# Designing a minibinder against a killer toxin Kp4 domain-containing protein

The target was a killer toxin Kp4 domain-containing protein from leotiomyceta.

Target sequence: MRYSVLLVLAAGLLAEAATLDNCRGGLTYCGQGLLRKGNYYADIINSLSAAGQSTDQDHVNFSLFLCRGNDDVPFQRFCGAGRCVDGGAGRSDYCS

Starting binder sequence: MSSSSSDNLRKNLKWVKKQIKELKKKAKGGDPETLKQIKSYKKNKDYIKKLMAAKGVDDDDDDD

Folding the sequences together gives this model.
Amino acid sequence: MRYSVLLVLAAGLLAEAATLDNCRGGLTYCGQGLLRKGNYYADIINSLSAAGQSTDQDHVNFSLFLCRGNDDVPFQRFCGAGRCVDGGAGRSDYCS
Amino acid sequence: MSSSSSDNLRKNLKWVKKQIKELKKKAKGGDPETLKQIKSYKKNKDYIKKLMAAKGVDDDDDDD
Repeated sequence: MRYSVLLVLAAGLLAEAATLDNCRGGLTYCGQGLLRKGNYYADIINSLSAAGQSTDQDHVNFSLFLCRGNDDVPFQRFCGAGRCVDGGAGRSDYCS
Repeated sequence: MSSSSSDNLRKNLKWVKKQIKELKKKAKGGDPETLKQIKSYKKNKDYIKKLMAAKGVDDDDDDD
């Protein structure tokens, strides 16, 4: 065995995700809310690009993203400029 | 797409800078939540500037 550590680092990374408080796993968030909560710009841009969406300011701010953990916020839908609503603590955001 | 990738980065940076400025006006009494939001936006700002530099996008940094 070349590593006695095995894949322990992967399990440690999962523990890091469990300690990430910015977005709650399983909830959807407006992009502007994610930017206010943590360093999500890169994750948002990658998610929009992977979904074939524009990365303009409106798509960054007013799209819904699923929080899956600290490194993956898949794009769900674009709400339209100014049409992404904060659903409140413990609830998913939504398009208006 | 009508907007260039460079234009998107410039507009996103400008928006984040605006959020920081507005939150600093509202940070009376040192509200911890507001200060945390400012720190979050500053991290996003730094990343956008880093990405612009890597892509050769001229942001001039004259706002700094």

All structures and outcomes here were computed predictions, with no experimental measurement behind them.

## Candidate 1: S5E, N12M, K55L

With S5E and N12M in helix 1 and K55L in helix 2, the candidate greatly underperformed the starting design in silico. Binder Asn12 had hydrogen-bonded to target Tyr41 and rested against target Gln57, while binder Ser5 and Lys55 had no steady partners. Methionine could not be expected to keep that bond, but the candidate had no reliable placement, so the cause stayed uncertain.

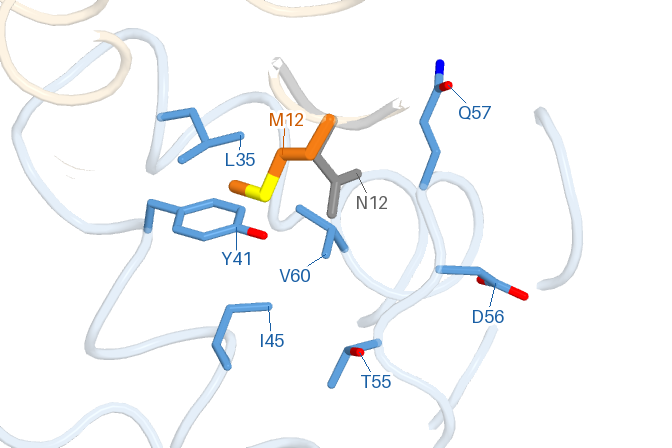
N12M overlaid on the earlier pose near target Tyr41 and Gln57, with the old side chain gray, the new one orange and target residues blue. Throughout, dashed lines are the polar contacts of just the one model drawn; the text goes by what most predictions agree on, which may be fewer bonds.

## Candidate 2: S40N, Y47S, L51I, K55L

Predicted affinity increased with S40N, Y47S, L51I and K55L, all in helix 2, and the four were carried forward. Binder Ser40 had hydrogen-bonded to the backbone of target Leu35, Arg36 and Gly38; Asn40 bonded to that of Arg36 and Lys37. Binder Ser47 traded the tyrosine's packing against target Tyr41 and Ala42 for a hydrogen bond to target Asn39. Binder Ile51 gained contact with target Tyr41, while Leu55 stayed unengaged. Small polar groups may have suited this target loop, but no substitution could be credited alone.

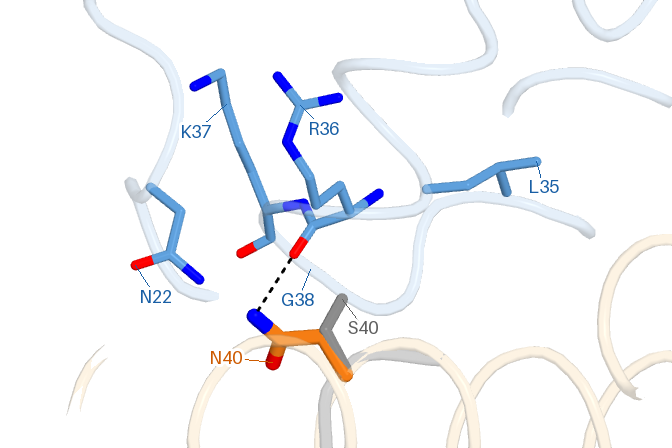
S40N beside target Arg36, Lys37 and Gly38, with the old binder overlaid on the new pose.

## Candidate 3: N12E, Y41A, A53I

N12E in helix 1, with Y41A and A53I in helix 2, was predicted to destabilize the complex severely. No convincing arrangement emerged. Binder Asn12 had bonded to target Tyr41 and the Thr55 backbone, binder Tyr41 had covered target Leu35 and Arg36, and binder Ala53 had been free. Glutamate's lack of a hydrogen-bond donor and the loss of the aromatic ring were both plausible causes.

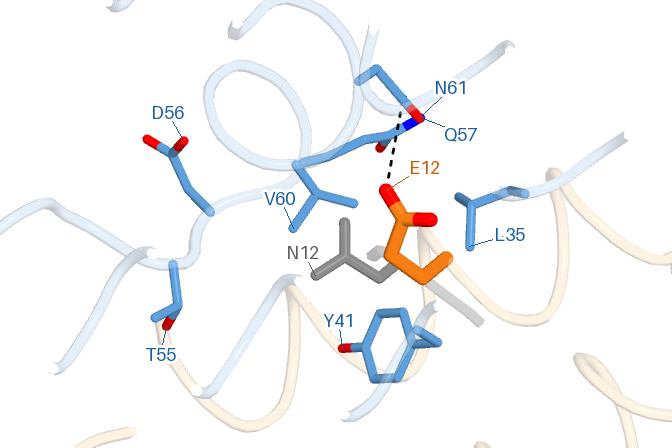
N12E among target Tyr41, Thr55 and Gln57.

## Candidate 4: N8Q, Y41K, I48V, G56I

The candidate carrying N8Q, Y41K, I48V and G56I underperformed the best design so far by a wide margin in silico, and could not be placed with confidence. Binder Asn8 in helix 1 had hydrogen-bonded to target Thr55, whereas binder Gly56 lay unengaged in a loop. Binder Tyr41 and Ile48 had packed against target Leu35 and Tyr41, respectively, so a charged lysine and a shorter valine may have eroded the hydrophobic contact.

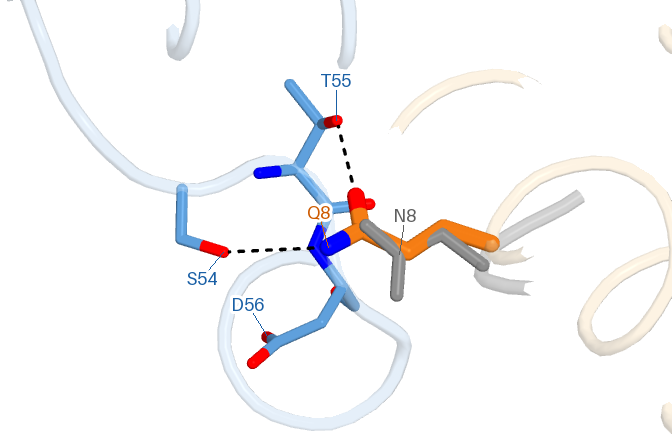
N8Q next to target Ser54, Thr55 and Asp56.

## Candidate 5: N8D, K42E, S47Y

Combining N8D, K42E and S47Y decreased predicted affinity. Binder Asp8 stayed against target Thr55 and Asp56 but lost the hydrogen bond to Thr55, and its charge may have repelled Asp56. Binder Tyr47 recovered its packing against target Tyr41 and Ala42 at the cost of the bond to Asn39. Binder position 42, in helix 2, had no lasting contact in either form.

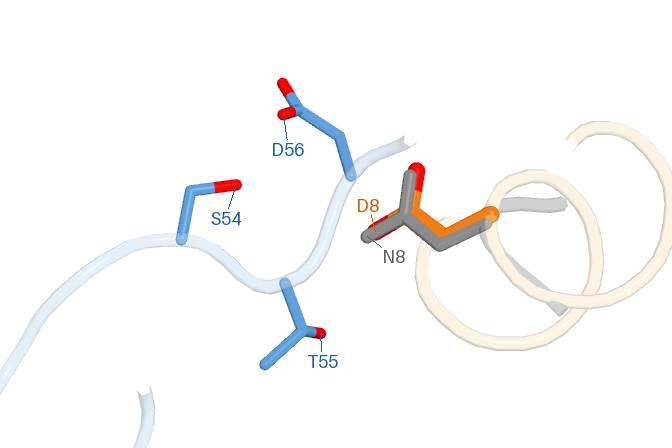
N8D beside target Thr55 and Asp56.

## Candidate 6: N40W, S47L

Together, N40W and S47L were predicted to destabilize the complex strongly. Binder Trp40 lay against target Gln32 and Arg36 without the backbone hydrogen bonds of Asn40, and binder Leu47 only grazed target Asn39, to which serine had bonded. The binder shifted, and its Lys43 lost contact with Asn39. Bulky hydrophobic groups seemed a poor replacement for these polar anchors.

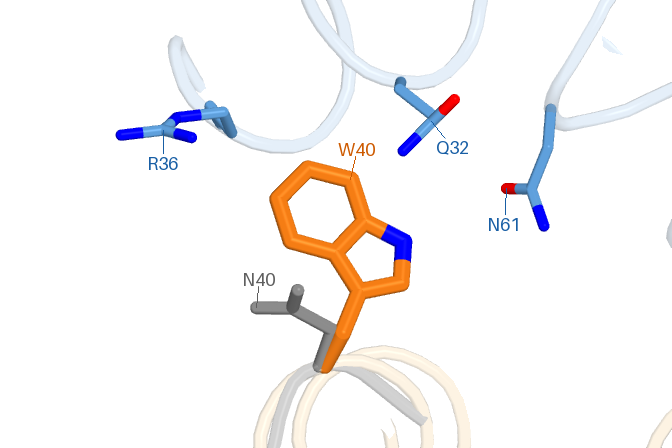
N40W near target Gln32, Arg36 and Asn61, with the old binder overlaid on the new pose.

## Candidate 7: M1Q, S5E, Q37E

With M1Q, S5E and Q37E, the candidate outperformed the best design so far in silico and took its place. In helix 2, binder Glu37 kept the glutamine's packing against target Arg36 and added a salt bridge to it. Binder Gln1, at the N-terminus, merely brushed target Met1, and binder Glu5 had no steady partner. The new charge pair was the likeliest explanation, though it was not tested alone.

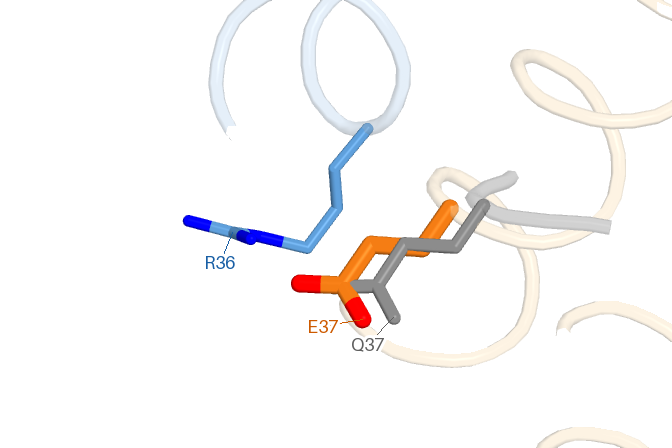
Q37E with target Arg36.

## Candidate 8: E37Q, N44I

Predicted affinity decreased sharply with E37Q and N44I, and no dependable pose remained. Binder Asn44, in the middle of helix 2, had hydrogen-bonded to the backbone of target Leu35, Gly38, Tyr40 and Tyr41. Its amide could both donate and accept hydrogen bonds, while an isoleucine side chain could do neither. E37Q also removed the charge that had paired with target Arg36, so both substitutions may have contributed.

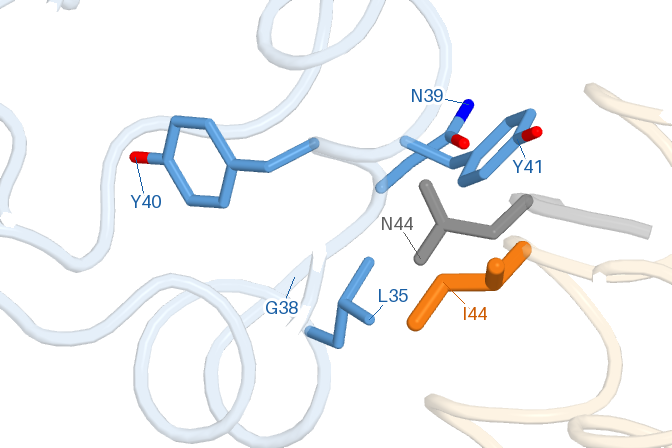
N44I amid target Leu35, Gly38, Asn39, Tyr40 and Tyr41.

## Candidate 9: N8D, K43M

The pair N8D and K43M was predicted to destabilize the complex. Binder Asn8, by now only packed against target Thr55 and Asp56, gave way to an aspartate that hydrogen-bonded to Thr55 and the Asp56 backbone. In helix 2, binder Met43 kept the lysine's contact with target Asn39. These contacts did not explain the decline, although an acid beside target Asp56 was again a possible liability.

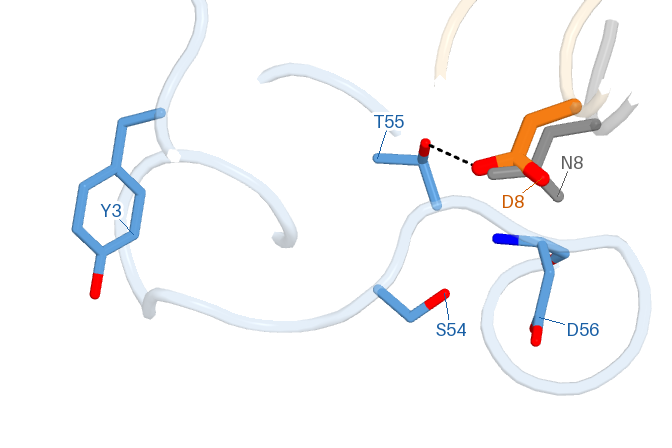
N8D with target Tyr3, Thr55 and Asp56.

## Candidate 10: N12M, E22R

N12M and E22R, both in helix 1, increased predicted affinity and were kept. Binder Met12 gave up the hydrogen bonds to target Tyr41 and the Thr55 backbone, but still packed against Tyr41 and Gln57 and now reached Val60. Binder position 22 stayed unengaged, and binder Asn8 lost touch with target Thr55. The added hydrophobic contact probably outweighed the lost bonds.

The best design so far now held every substitution from candidate 1, which suggested that their effect depended on the surrounding sequence.

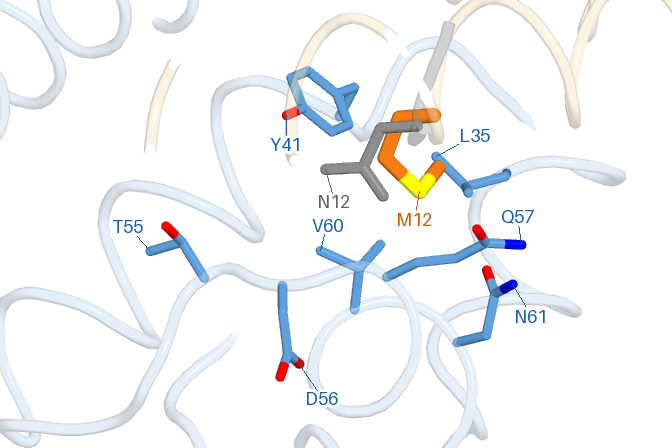
N12M among target Tyr41, Gln57 and Val60.

## Candidate 11: K11Q, K36M, N44S, L55F

A large decrease in predicted affinity followed K11Q in helix 1 and K36M, N44S and L55F in helix 2. Binder Ser44, apparently too short, lost the backbone bonds of Asn44 and only skimmed the target around Gly38. The bond from binder Ser47 to target Asn39 also disappeared. Binder Leu55 had by this stage settled against target Leu6 and Leu7, a contact that Phe55 lacked. Binder position 11 still just brushed target Gln57, and position 36 remained free.

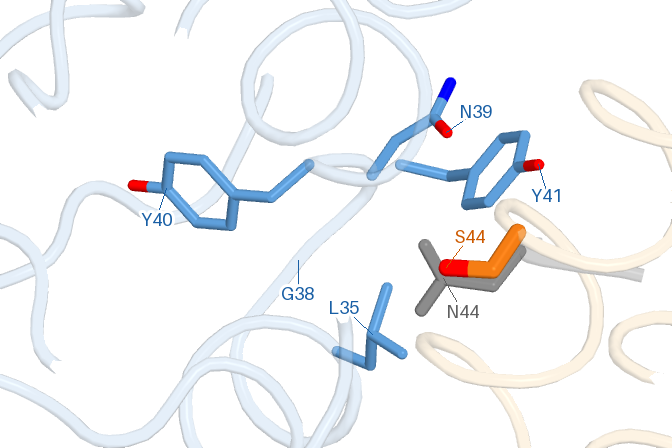
N44S beside target Leu35, Gly38, Asn39 and Tyr40.

## Candidate 12: K21R, K43M

K21R and K43M left predicted affinity essentially unchanged, and neither was kept. Binder position 21, in helix 1, had no steady partner before or after. Binder Met43 preserved the packing against target Asn39 but lost a salt bridge that Lys43 had by then formed with target Asp21, suggesting that this bridge contributed little.

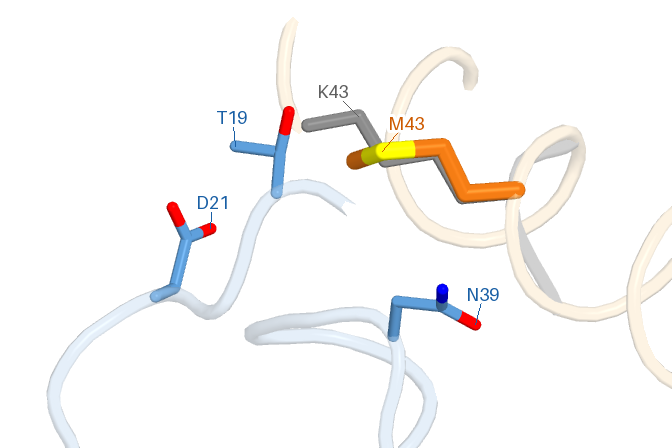
K43M near target Asp21 and Asn39.

## Candidate 13: N40Q, I48Y

In silico, the candidate with N40Q and I48Y heavily underperformed the best design so far, and its position on the target was uncertain. Binder Asn40 had bonded to the backbone of target Arg36 and Lys37, and binder Ile48 had leaned on target Tyr41. Glutamine's extra methylene may have misplaced the amide, or the new ring may have crowded the interface.

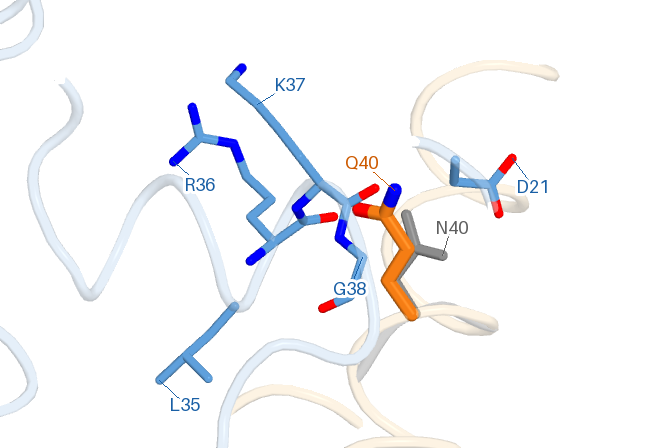
N40Q overlaid on the earlier pose near target Arg36, Lys37 and Gly38.

## Candidate 14: N8L, W15S, N40Q, I51F

N8L, W15S, N40Q and I51F were predicted to destabilize the complex greatly, leaving no trustworthy pose. In helix 1, binder Asn8 had touched target Asp56, and binder Trp15 had spanned target Gln32, Gln57 and Asn61, a surface that serine could hardly cover. Binder Ile51 had fitted against target Ala11, Leu14 and Tyr41, where phenylalanine may have been too large. With the backbone-bonding Asn40 also replaced, the causes could not be separated.

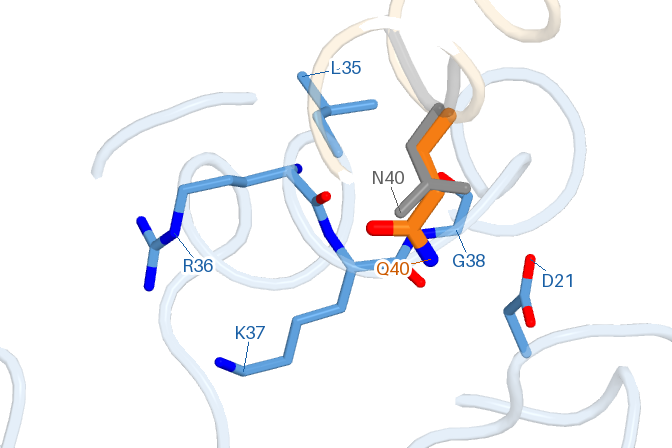
N40Q on the earlier pose, with target Leu35, Arg36, Lys37 and Gly38.

## Candidate 15: K11L, E37Q, Y41F, I48Y

Predicted affinity decreased steeply with K11L, E37Q, Y41F and I48Y. The complex could not be modelled with confidence, so only the old contacts offered clues. Binder Lys11 had scarcely met target Gln57, and phenylalanine retained the ring that binder Tyr41 had laid against target Leu35 and Arg36. Likelier causes were the lost charge opposite target Arg36 and the added bulk at binder position 48, next to target Tyr41.

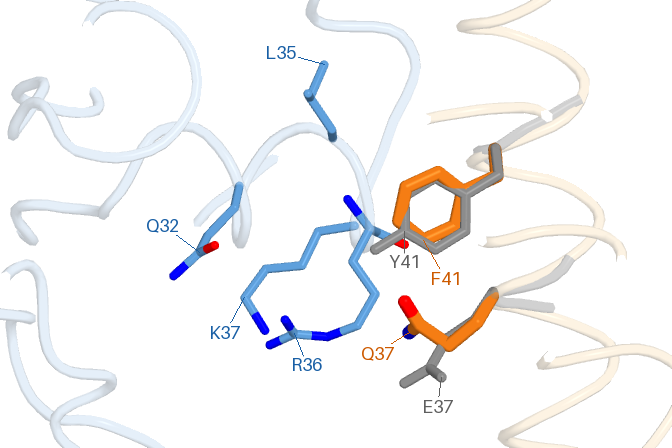
Y41F and E37Q overlaid on the earlier pose beside target Leu35 and Arg36.

## Candidate 16: N8Y, N40Y

The candidate bearing N8Y and N40Y underperformed badly in silico and found no well-defined position. Binder Asn8 had rested on target Asp56, while binder Asn40 had sat close against the target backbone at Arg36 and Lys37. A tyrosine probably could not reproduce those short-range hydrogen bonds, although its effect was not separable from that of N8Y.

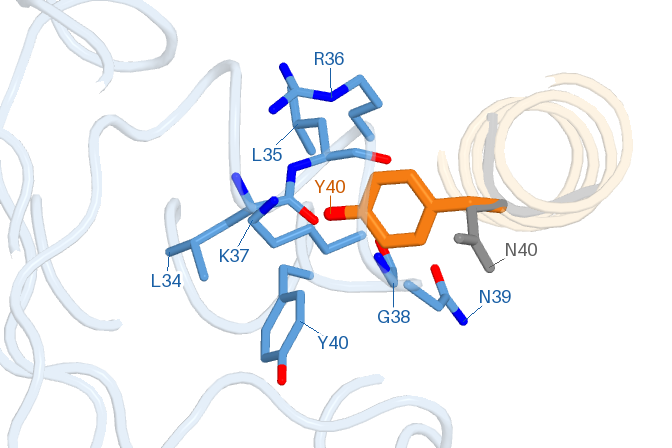
N40Y on the earlier pose among target Arg36, Lys37, Gly38 and Asn39.

## Candidate 17: N40L, S47W

Severe destabilization of the complex was predicted for N40L with S47W, and no credible placement resulted. Leucine resembled binder Asn40 in size but lacked the amide that had bonded to the target backbone. Tryptophan put a large ring where binder Ser47 had bonded to target Asn39. As in candidate 6, losing both small polar groups appeared costly.

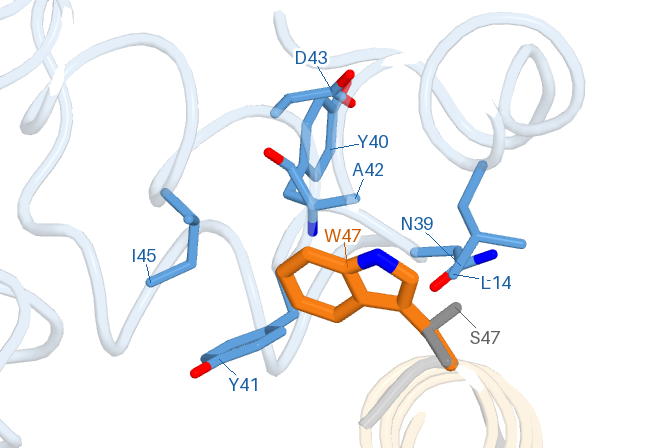
S47W overlaid on the earlier pose near target Asn39, Tyr41 and Ala42.

## The final design

Candidate 10 was the best overall. It carried M1Q, S5E, N12M, E22R, Q37E, S40N, Y47S, L51I and K55L, far outperformed the starting design in silico, and had a confidently predicted interface.

Final binder sequence: QSSSESDNLRKMLKWVKKQIKRLKKKAKGGDPETLKEIKNYKKNKDSIKKIMAALGVDDDDDDD

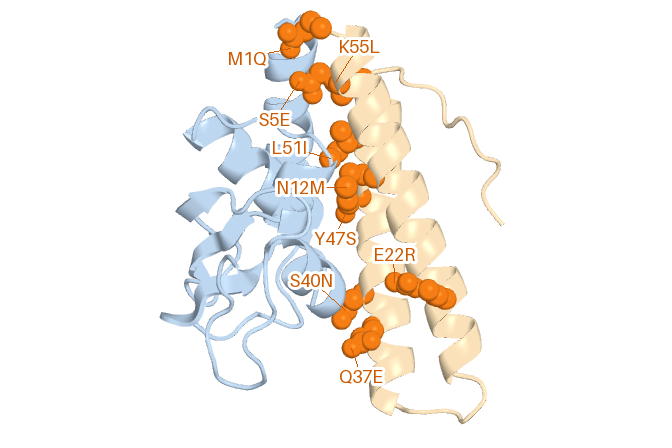
The whole final complex, with the target pale blue, the binder pale orange and side chains that differ from the start as orange spheres.

## What the target wanted from a binder

The predictions favored compact polar side chains on helix 2, facing the target from Leu35 to Tyr41. Binder Asn40 and Asn44 bonded to the target backbone, binder Ser47 bonded to target Asn39, and an acid at binder position 37 paired with target Arg36.

Around these anchors, they favored hydrophobic packing. Binder Leu9, Met12, Ile48 and Ile51 gathered around target Tyr41, with Met12 extending to target Val60. The binder's aromatic Trp15 lay against target Gln32, Gln57 and Asn61, and its Tyr41 against target Leu35 and Arg36. Binder Glu5, Lys50, Ile51 and Leu55 also met the target's N-terminal helix, though the value of those contacts was never isolated.

The predictions disfavored candidates that replaced binder Asn40 or Asn44, put a large residue at position 47, altered binder Tyr41 or Ile48, or placed aspartate at position 8 beside target Asp56. Because every candidate combined substitutions, these preferences remained inferences from recurring patterns.